The starting design is an antibody Fv that sits against a largely helical surface of an RNA-binding protein from Thermoprotei.

Target sequence: MSTALSNSAVSLVVVRVGKRGITNALIRELDNILKARGVVKVKLLRSFRESHDVDREVRARLAEELAERLRAEVIDVRGYTIVLKRGRGITG

Starting design: VH: QVQLVQSGAEVKKPGASVKVSCKASGYTFTSRYINWVRQATGQGLEWMGWINPKSGITGYAQKFQGRVTMTRNTSISTAYMELSSLRSEDTAVYYCARFILEPTSAYYDYWGQGTTVTVSS VL: QSVLTQPPSVSAAPGQKVTISCSGSSSDVGSDSVSWYQQLPGTAPKLLIYDNSKRPSGIPDRFSGSKSGTSATLGITGLQTGDEADYYCGTLGHPFTSSFVFGGGTKLTVL

Modelled complex:
């Protein structure tokens, strides 16, 4: 039987955002992970969401801002997780 | 040679609106955000907001939320800033600037020449 | 709300050296990339220093930048009367909003 899906799921690095929020140190951490792995999952913890009144609009705006700053693409946004990928497809 | 060329000076009455343009050349217009920054006479620089020219998504300073609209026309590489319900306090020079944003970098590398907007009764 | 504090004015004679400070009030400001802008009278701002200490092409090495903690410094040596201008520091304010913050500006007078 194939374990390809479980191996892919296990290989994702998860960075959690707590009450300190999106700091420059967090951005550097995400950048390093994207350099090394090409993909990262960002999970917005309850403490962050409560501190910043995160709703669907705020979450979407945050994903856009992270992607731009990290020179990455948003490939998934669901619940309170955002998946970023660097090394977008051939564009021209 | 990157250039940002802005529309000419405007004189407006309180309550009117103004729309300033910023035409970009010398680079791929959609590759970087355009920000708008204003400066009242004898005062400092005040950030107003940004537009992503590729998507058209914007972010505004809270002070201007509800009065400012930033747009663009990608076919002519031009960004726009419209400020409504003008007051005398909006008298300023308005600049567009190309915003370089990367994981460890955030700065404006090229600025438009500025557009003077005078609001007087 | 992030704040960058600069002295309102500095002055020195031609040939002398000045420094202009830029202090952040929180860890969200001043812990990352600081940029400096020169605004000659009647003109748009021009980038002098980016990423704390780097000079864009065309900026002479008598302009320098440094950063320590939440404080950044612009240094200008060999002052010339043409350096008389307003100088602004700036940094990314809050990553959540991608806002940018400028210091209040420093007027340099060359006596």
């Amino acid at each position: 039987m194939s374990t390809a899906l479980s191996n892919s799921a296990v290989s994702l690095v998860v960075v959690r955002v707590g009450k300190r929020g999106i700091t420059n140190a967090l951005i550097r951490e995400l950048d390093n992970i994207l350099k090394a792995r090409g993909v990262v999952k960002v999970k917005l913890l309850r403490s962050f969401r409560e501190s910043h009144d995160v709703d669907r609009e705020v979450r979407a705006r945050l994903a856009e801002e992270l992607a731009e700053r990290l020179r990455a693409e948003v490939i998934d946004v669901r619940g309170y997780t955002i998946v970023l990928k660097r090394g977008r497809g051939i564009t021209g | 040679q990157v250039q940002l060329v802005q529309s000419g000076a405007e004189v407006k009455k309180p309550g009117a609106s103004v729309k300033v343009s910023c035409k970009a050349s010398g680079y791929t217009f959609t590759s970087r955000y355009i920000n708008w920054v204003r400066q009242a006479t004898g005062q400092g620089l005040e950030w107003m907001g940004w537009i992503n020219p590729k998507s058209g998504i914007t972010g505004y300073a809270q002070k201007f939320q509800g009065r400012v609209t930033m747009t663009r026309n990608t076919s002519i590489s031009t960004a726009y800033m419209e400020l409504s319900s003008l007051r005398s306090e909006d008298t300023a020079v308005y600049y567009c600037a190309r915003f370089i944003l990367e994981p460890t970098s955030a700065y404006y590398d090229y600025w438009g020449q500025g557009t003077t907007v005078t609001v007087s009764s | 709300q992030s704040v960058l504090t600069q002295p309102p004015s500095v002055s020195a004679a031609p040939g002398q050296k000045v420094t202009i400070s830029c202090s952040g009030s929180s860890s969200d400001v001043g812990s990352d990339s600081v940029s400096w802008y020169q605004q000659l009278p009647g003109t748009a701002p021009k980038l002098l220093i980016y990423d704390n200490s780097k000079r864009p092409s065309g900026i002479p090495d008598r302009f320098s930048g440094s950063k320590s903690g939440t404080s950044a410094t612009l240094g200008i040596t060999g002052l010339q009367t043409g350096d008389e201008a307003d100088y602004y520091c700036g940094t990314l304010g809050h990553p959540f909003t991608s806002s940018f913050v400028f210091g209040g500006g420093t007027k340099l007078t060359v006596l």

All structures and outcomes here are computed, and none has been checked by experiment. Numbering is sequential along each chain; H: and L: mark the binder's heavy and light chains, and target residues have no prefix.

CDR-H1 and CDR-H2 face the acidic helix residues Glu64, Glu65 and Glu68, while CDR-H3 lies over Arg69 and reaches the loop residue Arg71. In the light chain, L:Asp32 pairs with Arg28, and L:Phe96 rests on Phe48, Val58 and Leu62. Each mutant is made from, and compared with, the best design so far, called the baseline.

The first mutant changes H:Glu102, which lies against Arg71 in CDR-H3, to Gln. The substitution is predicted to be neutral and is not kept. Gln keeps the contact, suggesting that a negative charge adds little here.

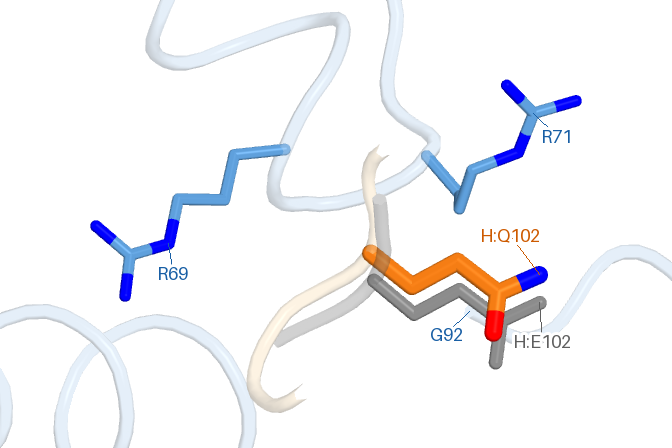
H:Glu102 to Gln near Arg69 and Arg71, with the old side chain gray, the new one orange and target residues blue. Each close-up shows one of several predicted models, with close polar atoms joined by dashes; the text counts only contacts that most of the models share.

The next mutant combines H:Tyr33 to Arg in CDR-H1 with H:Thr104 to Glu in CDR-H3; the original residues touch Glu68 and Arg28, respectively. It underperforms in silico. Although both new charges look complementary to the target, the complex cannot be modelled reliably, and neither substitution can be singled out.

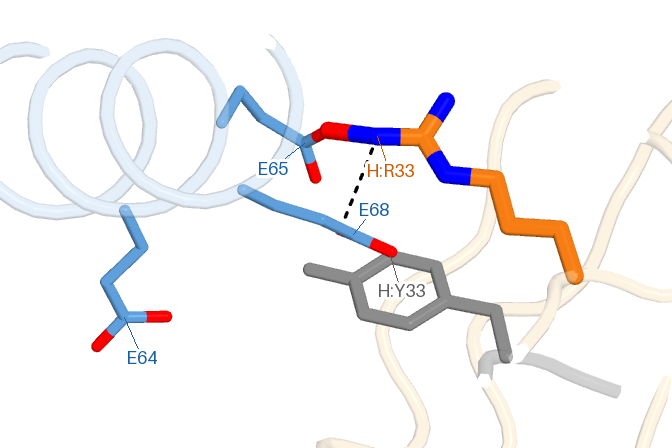
H:Tyr33 to Arg, with Glu64, Glu65 and Glu68.

In CDR-H2, H:Asn52 hydrogen-bonds to Glu64 and is changed to Tyr. Predicted affinity is lower. No dependable binding geometry emerges, possibly because the ring is too large for the space beside Glu64.

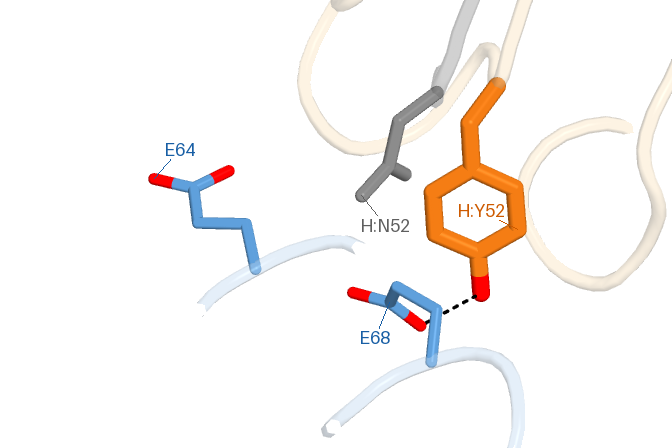
H:Asn52 to Tyr, with Glu64 and Glu68.

Another substitution at this Glu64 contact is H:Asn52 to Ser. The mutant far outperforms the baseline in silico and replaces it. Ser retains the hydrogen bond and also fits closely against Glu64. Together with the Tyr result, this suggests that a small donor lets the loop settle onto the helix.

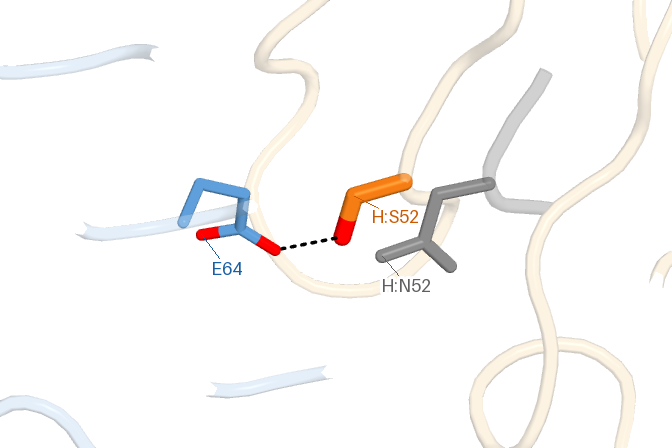
H:Asn52 to Ser beside Glu64.

H:Ile57 to Glu in CDR-H2 is paired with L:Pro95 to Lys in CDR-L3. The Ile leans on Glu64, whereas the Pro only grazes Ile22. The pair scores below the baseline. H:Glu57 still meets Glu64, L:Lys95 finds no stable partner, L:Ser98 gains a hydrogen bond to Glu65, and L:Leu92 leaves Arg69. Repulsion between the adjacent carboxylates is plausible, although losing the rigid proline could also matter.

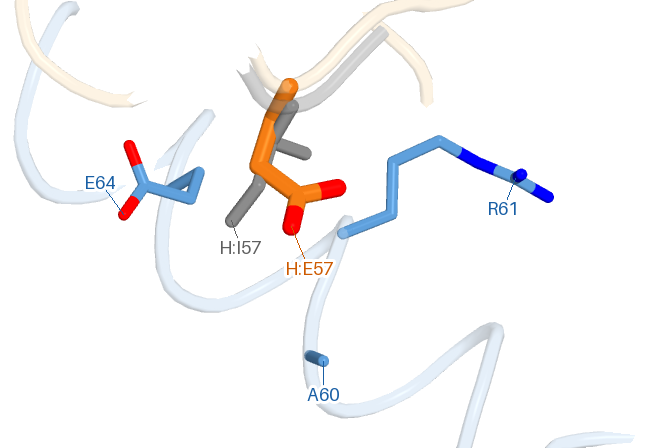
H:Ile57 to Glu, with Ala60, Arg61 and Glu64.

H:Leu101, which sits against Glu68 and Arg69 in CDR-H3, is changed to Asp. This is predicted to be strongly deleterious. The binder can no longer be placed with confidence. Asp probably removes nonpolar contact with the two long side chains while bringing a like charge toward Glu68.

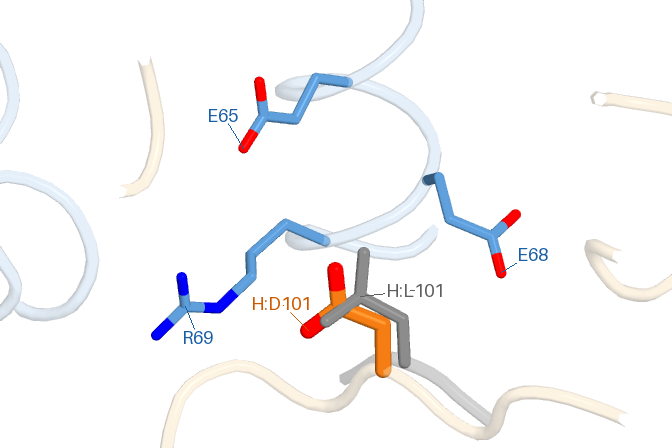
H:Leu101 to Asp, with Glu65, Glu68 and Arg69.

H:Glu102 to Asp shortens the side chain that touches Arg71. Predicted affinity is essentially unchanged, and the baseline stands. Asp keeps that contact and adds a backbone-mediated hydrogen bond with Arg69; H:Ser31 gains one with Arg71, while L:Leu92 loses contact with Arg69. The position appears tolerant of modest changes in length as well as charge.

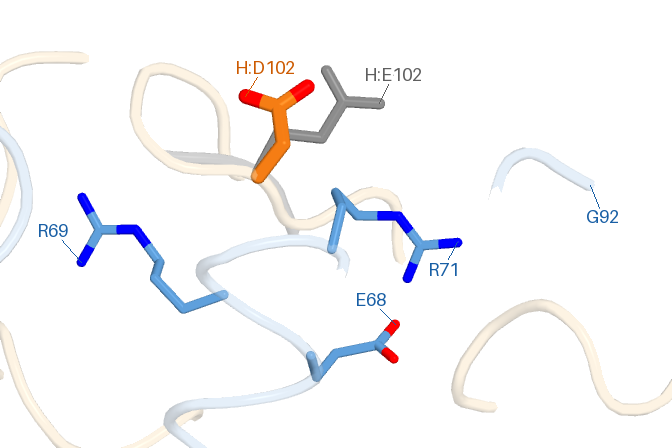
H:Glu102 to Asp, with Glu68, Arg69 and Arg71.

H:Arg32 to Trp in CDR-H1 accompanies H:Pro103 to Asn in CDR-H3. The Arg lies near the similarly charged Arg71, and the Pro contacts Asp31, Arg69 and Leu70, with a backbone hydrogen bond to Arg69. The mutant scores far below the baseline. Trp rests on Arg71, H:Thr104 reaches Asn24, and L:Ser98 bonds to Glu65. H:Asn103 maintains backbone bonding to Arg69 but lacks the proline's packing. That loss may be costly, though removal of H:Arg32 could equally be responsible.

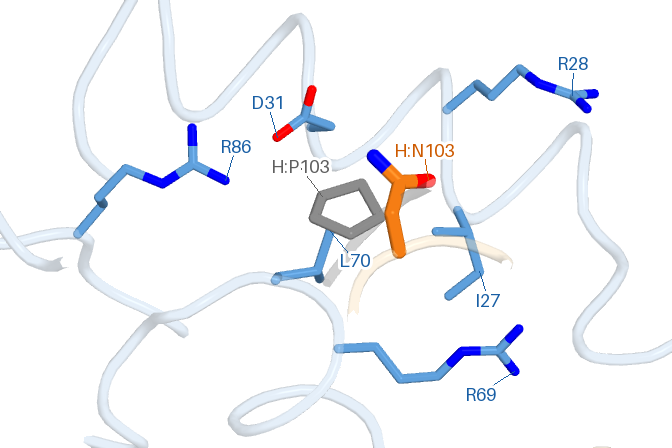
H:Pro103 to Asn, with Asp31, Arg69 and Leu70 among the surrounding residues.

H:Tyr33 to Arg is now tested alone. In the current baseline, Tyr contacts Glu64 and Glu68 and hydrogen-bonds to both the side chain and backbone of Glu64. Predicted affinity is much lower. Arg forms salt bridges with Glu65 and Glu68, and L:Ser98 bonds to Glu65, but the Tyr interactions with Glu64 disappear. Charge pairing apparently cannot replace an aromatic ring seated on this helix.

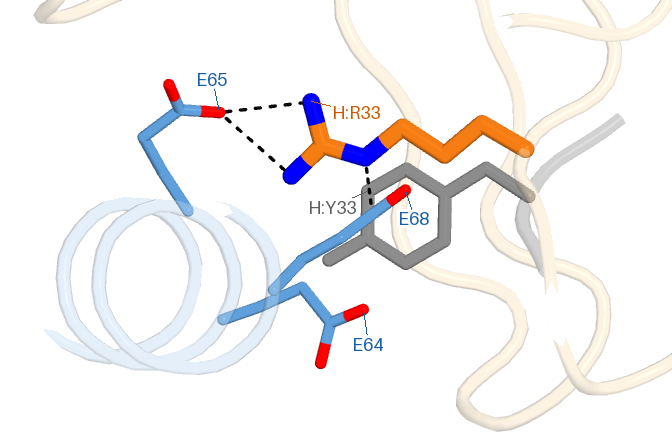
H:Tyr33 to Arg as a single substitution, with Glu64, Glu65 and Glu68.

Two CDR-H2 substitutions come together, H:Ser55 to Ile and H:Ile57 to Val. The Ser hydrogen-bonds to Glu64, and H:Ile57 lies alongside the same residue. The combination is predicted to be deleterious. Both new side chains touch Glu64, and H:Ser31 gains a backbone hydrogen bond with Arg71, but the H:Ser55 bond is gone. Depriving the carboxylate of a donor is a likely cost, which cannot be separated from the effect of Val.

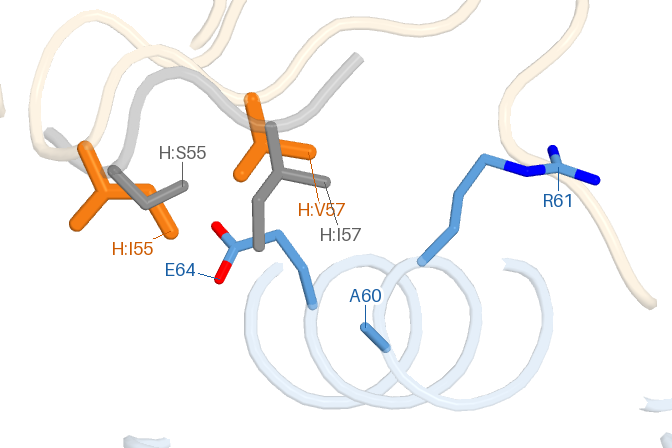
H:Ser55 to Ile and H:Ile57 to Val, with Ala60, Arg61 and Glu64.

In CDR-L1, L:Asp32 touches Asn24 and forms a salt bridge with Arg28; it is changed to Pro. The substitution is predicted to be beneficial and joins H:Ser52 in the baseline. Pro gives up the salt bridge and only brushes Asn24, while H:Ile57 gains contact with Ala60. These contacts do not readily explain the gain; a stiffer loop is one possibility.

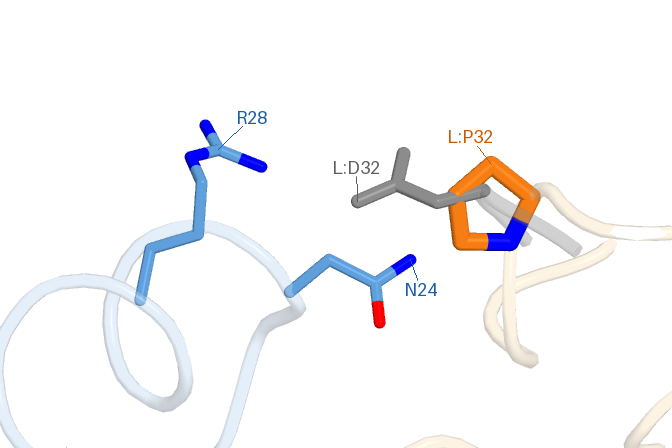
L:Asp32 to Pro, with Asn24 and Arg28.

L:Pro95 to Val and L:Ser98 to Asn both alter CDR-L3, where the Pro now touches Thr23 and the Ser has a backbone hydrogen bond with Glu65. This mutant underperforms by a wide margin in silico. Val contacts Ile22 instead, Asn touches Glu65 without the bond, and H:Ile57 loses Ala60. Either substitution might disturb the shape of the loop.

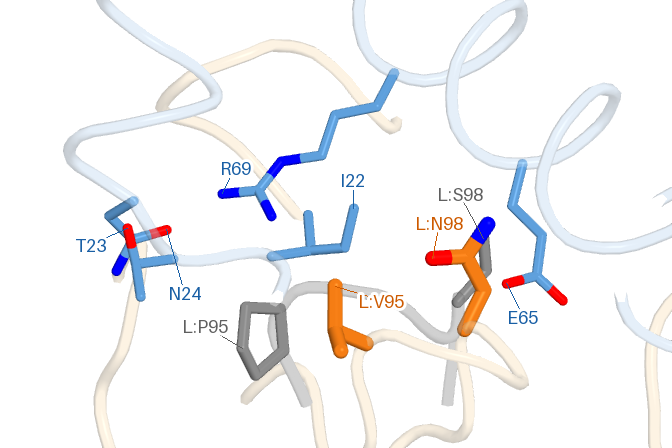
L:Pro95 to Val and L:Ser98 to Asn, with Ile22, Thr23 and Glu65.

H:Leu101 to Ile is combined with L:Pro95 to Gly. The Leu contacts Glu68 and Arg69, and the Pro contacts Thr23. The result scores below the baseline. Ile keeps both partners, whereas Gly makes only a glancing contact with Ile22. Elsewhere, H:Pro103 meets Leu70 and L:Thr97 meets Glu65, while H:Ile57 leaves Ala60. Added flexibility from Gly or the different branching of Ile could account for the decline.

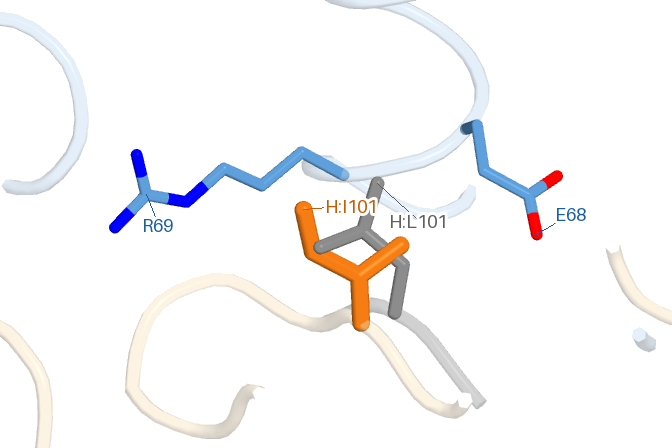
H:Leu101 to Ile, with Glu68 and Arg69.

H:Arg32 to Lys retains the positive charge of a residue that sits close to Arg71. Predicted affinity is far lower. Lys scarcely reaches Glu68, and H:Pro103 gains contact with Leu70. The contacts offer no clear explanation, but the flat guanidinium group of Arg may stack with Arg71 or support the loop in a way that Lys cannot.

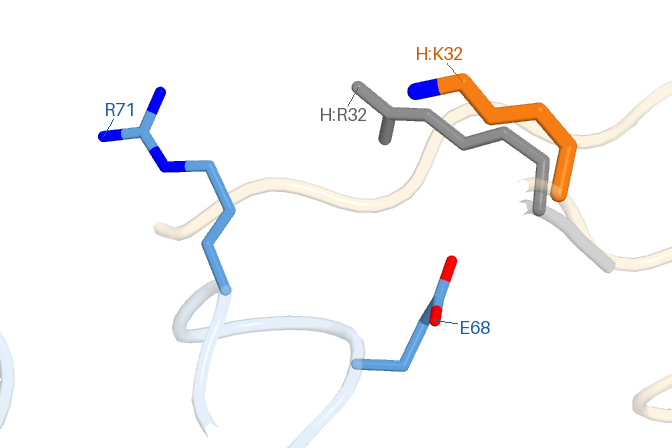
H:Arg32 to Lys, with Glu68 and Arg71.

H:Tyr33 to Trp is paired with H:Glu102 to Asn. The Tyr hydrogen-bonds to Glu64 and lies over Glu64 and Glu68; H:Glu102 touches Arg71 and now has a backbone hydrogen bond with Arg69. The mutant scores above the baseline, and both substitutions are kept. Trp loses the hydrogen bonds but spans Glu64, Glu65 and Glu68, while Asn preserves the existing contacts. H:Pro103 meets Leu70, L:Ser98 settles against Glu65, and H:Thr58 loses a backbone hydrogen bond with Arg61. Given the earlier tolerance at H:102, the broader ring is a plausible cause, but it is not tested alone.

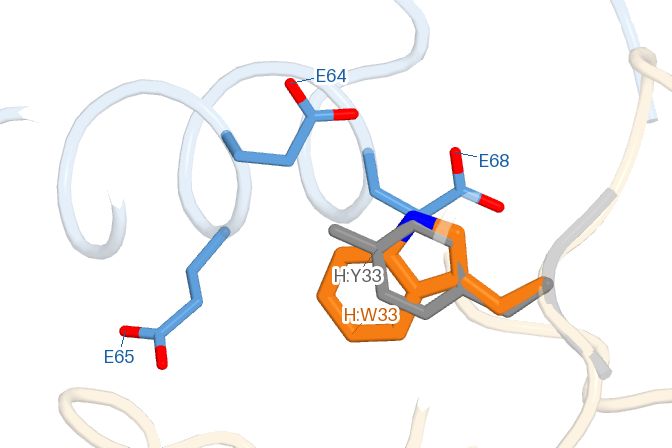
H:Tyr33 to Trp, with Glu64, Glu65 and Glu68.

The best design overall therefore carries H:Tyr33 to Trp, H:Asn52 to Ser, H:Glu102 to Asn and L:Asp32 to Pro. Its interface is modelled with confidence, and it far outperforms the starting design in silico.

Final design: VH: QVQLVQSGAEVKKPGASVKVSCKASGYTFTSRWINWVRQATGQGLEWMGWISPKSGITGYAQKFQGRVTMTRNTSISTAYMELSSLRSEDTAVYYCARFILNPTSAYYDYWGQGTTVTVSS VL: QSVLTQPPSVSAAPGQKVTISCSGSSSDVGSPSVSWYQQLPGTAPKLLIYDNSKRPSGIPDRFSGSKSGTSATLGITGLQTGDEADYYCGTLGHPFTSSFVFGGGTKLTVL

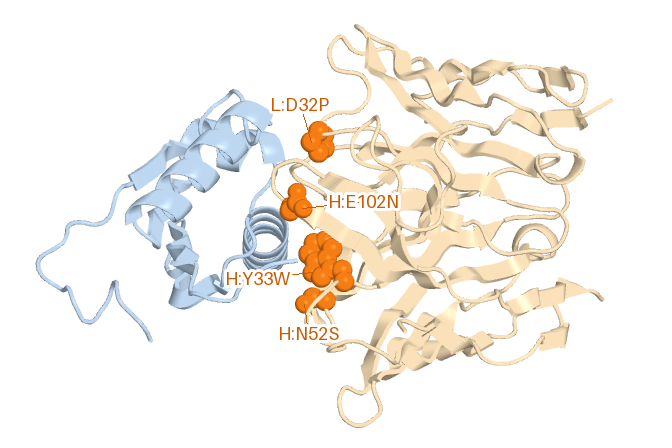
The final complex, with the target pale blue, the binder pale orange and side chains that differ from the start as orange spheres.

Against this target, the predictions favor covering the helix from Glu64 to Arg69 with aromatic and aliphatic side chains: a ring at H:33, alongside H:Trp50, H:Ile57 and H:Leu101. They also favor small hydrogen-bond donors beside Glu64, most clearly H:Ser52 and probably H:Ser55. Near Arg71, Arg is preferred at H:32, whereas H:102 accepts several acids and amides. Pro is favored at L:32 and appears worth retaining at H:103 and L:95, although the latter two are changed only in double mutants. The H:Lys54 salt bridge to Glu73 and the contacts of L:Phe96 with Phe48, His52 and Leu62 extend the modelled interface but are untested. The predictions argue against bulk at H:52, an acid at H:101 and possibly H:57, and exchanging the ring at H:33 for Arg simply because the opposing surface is acidic.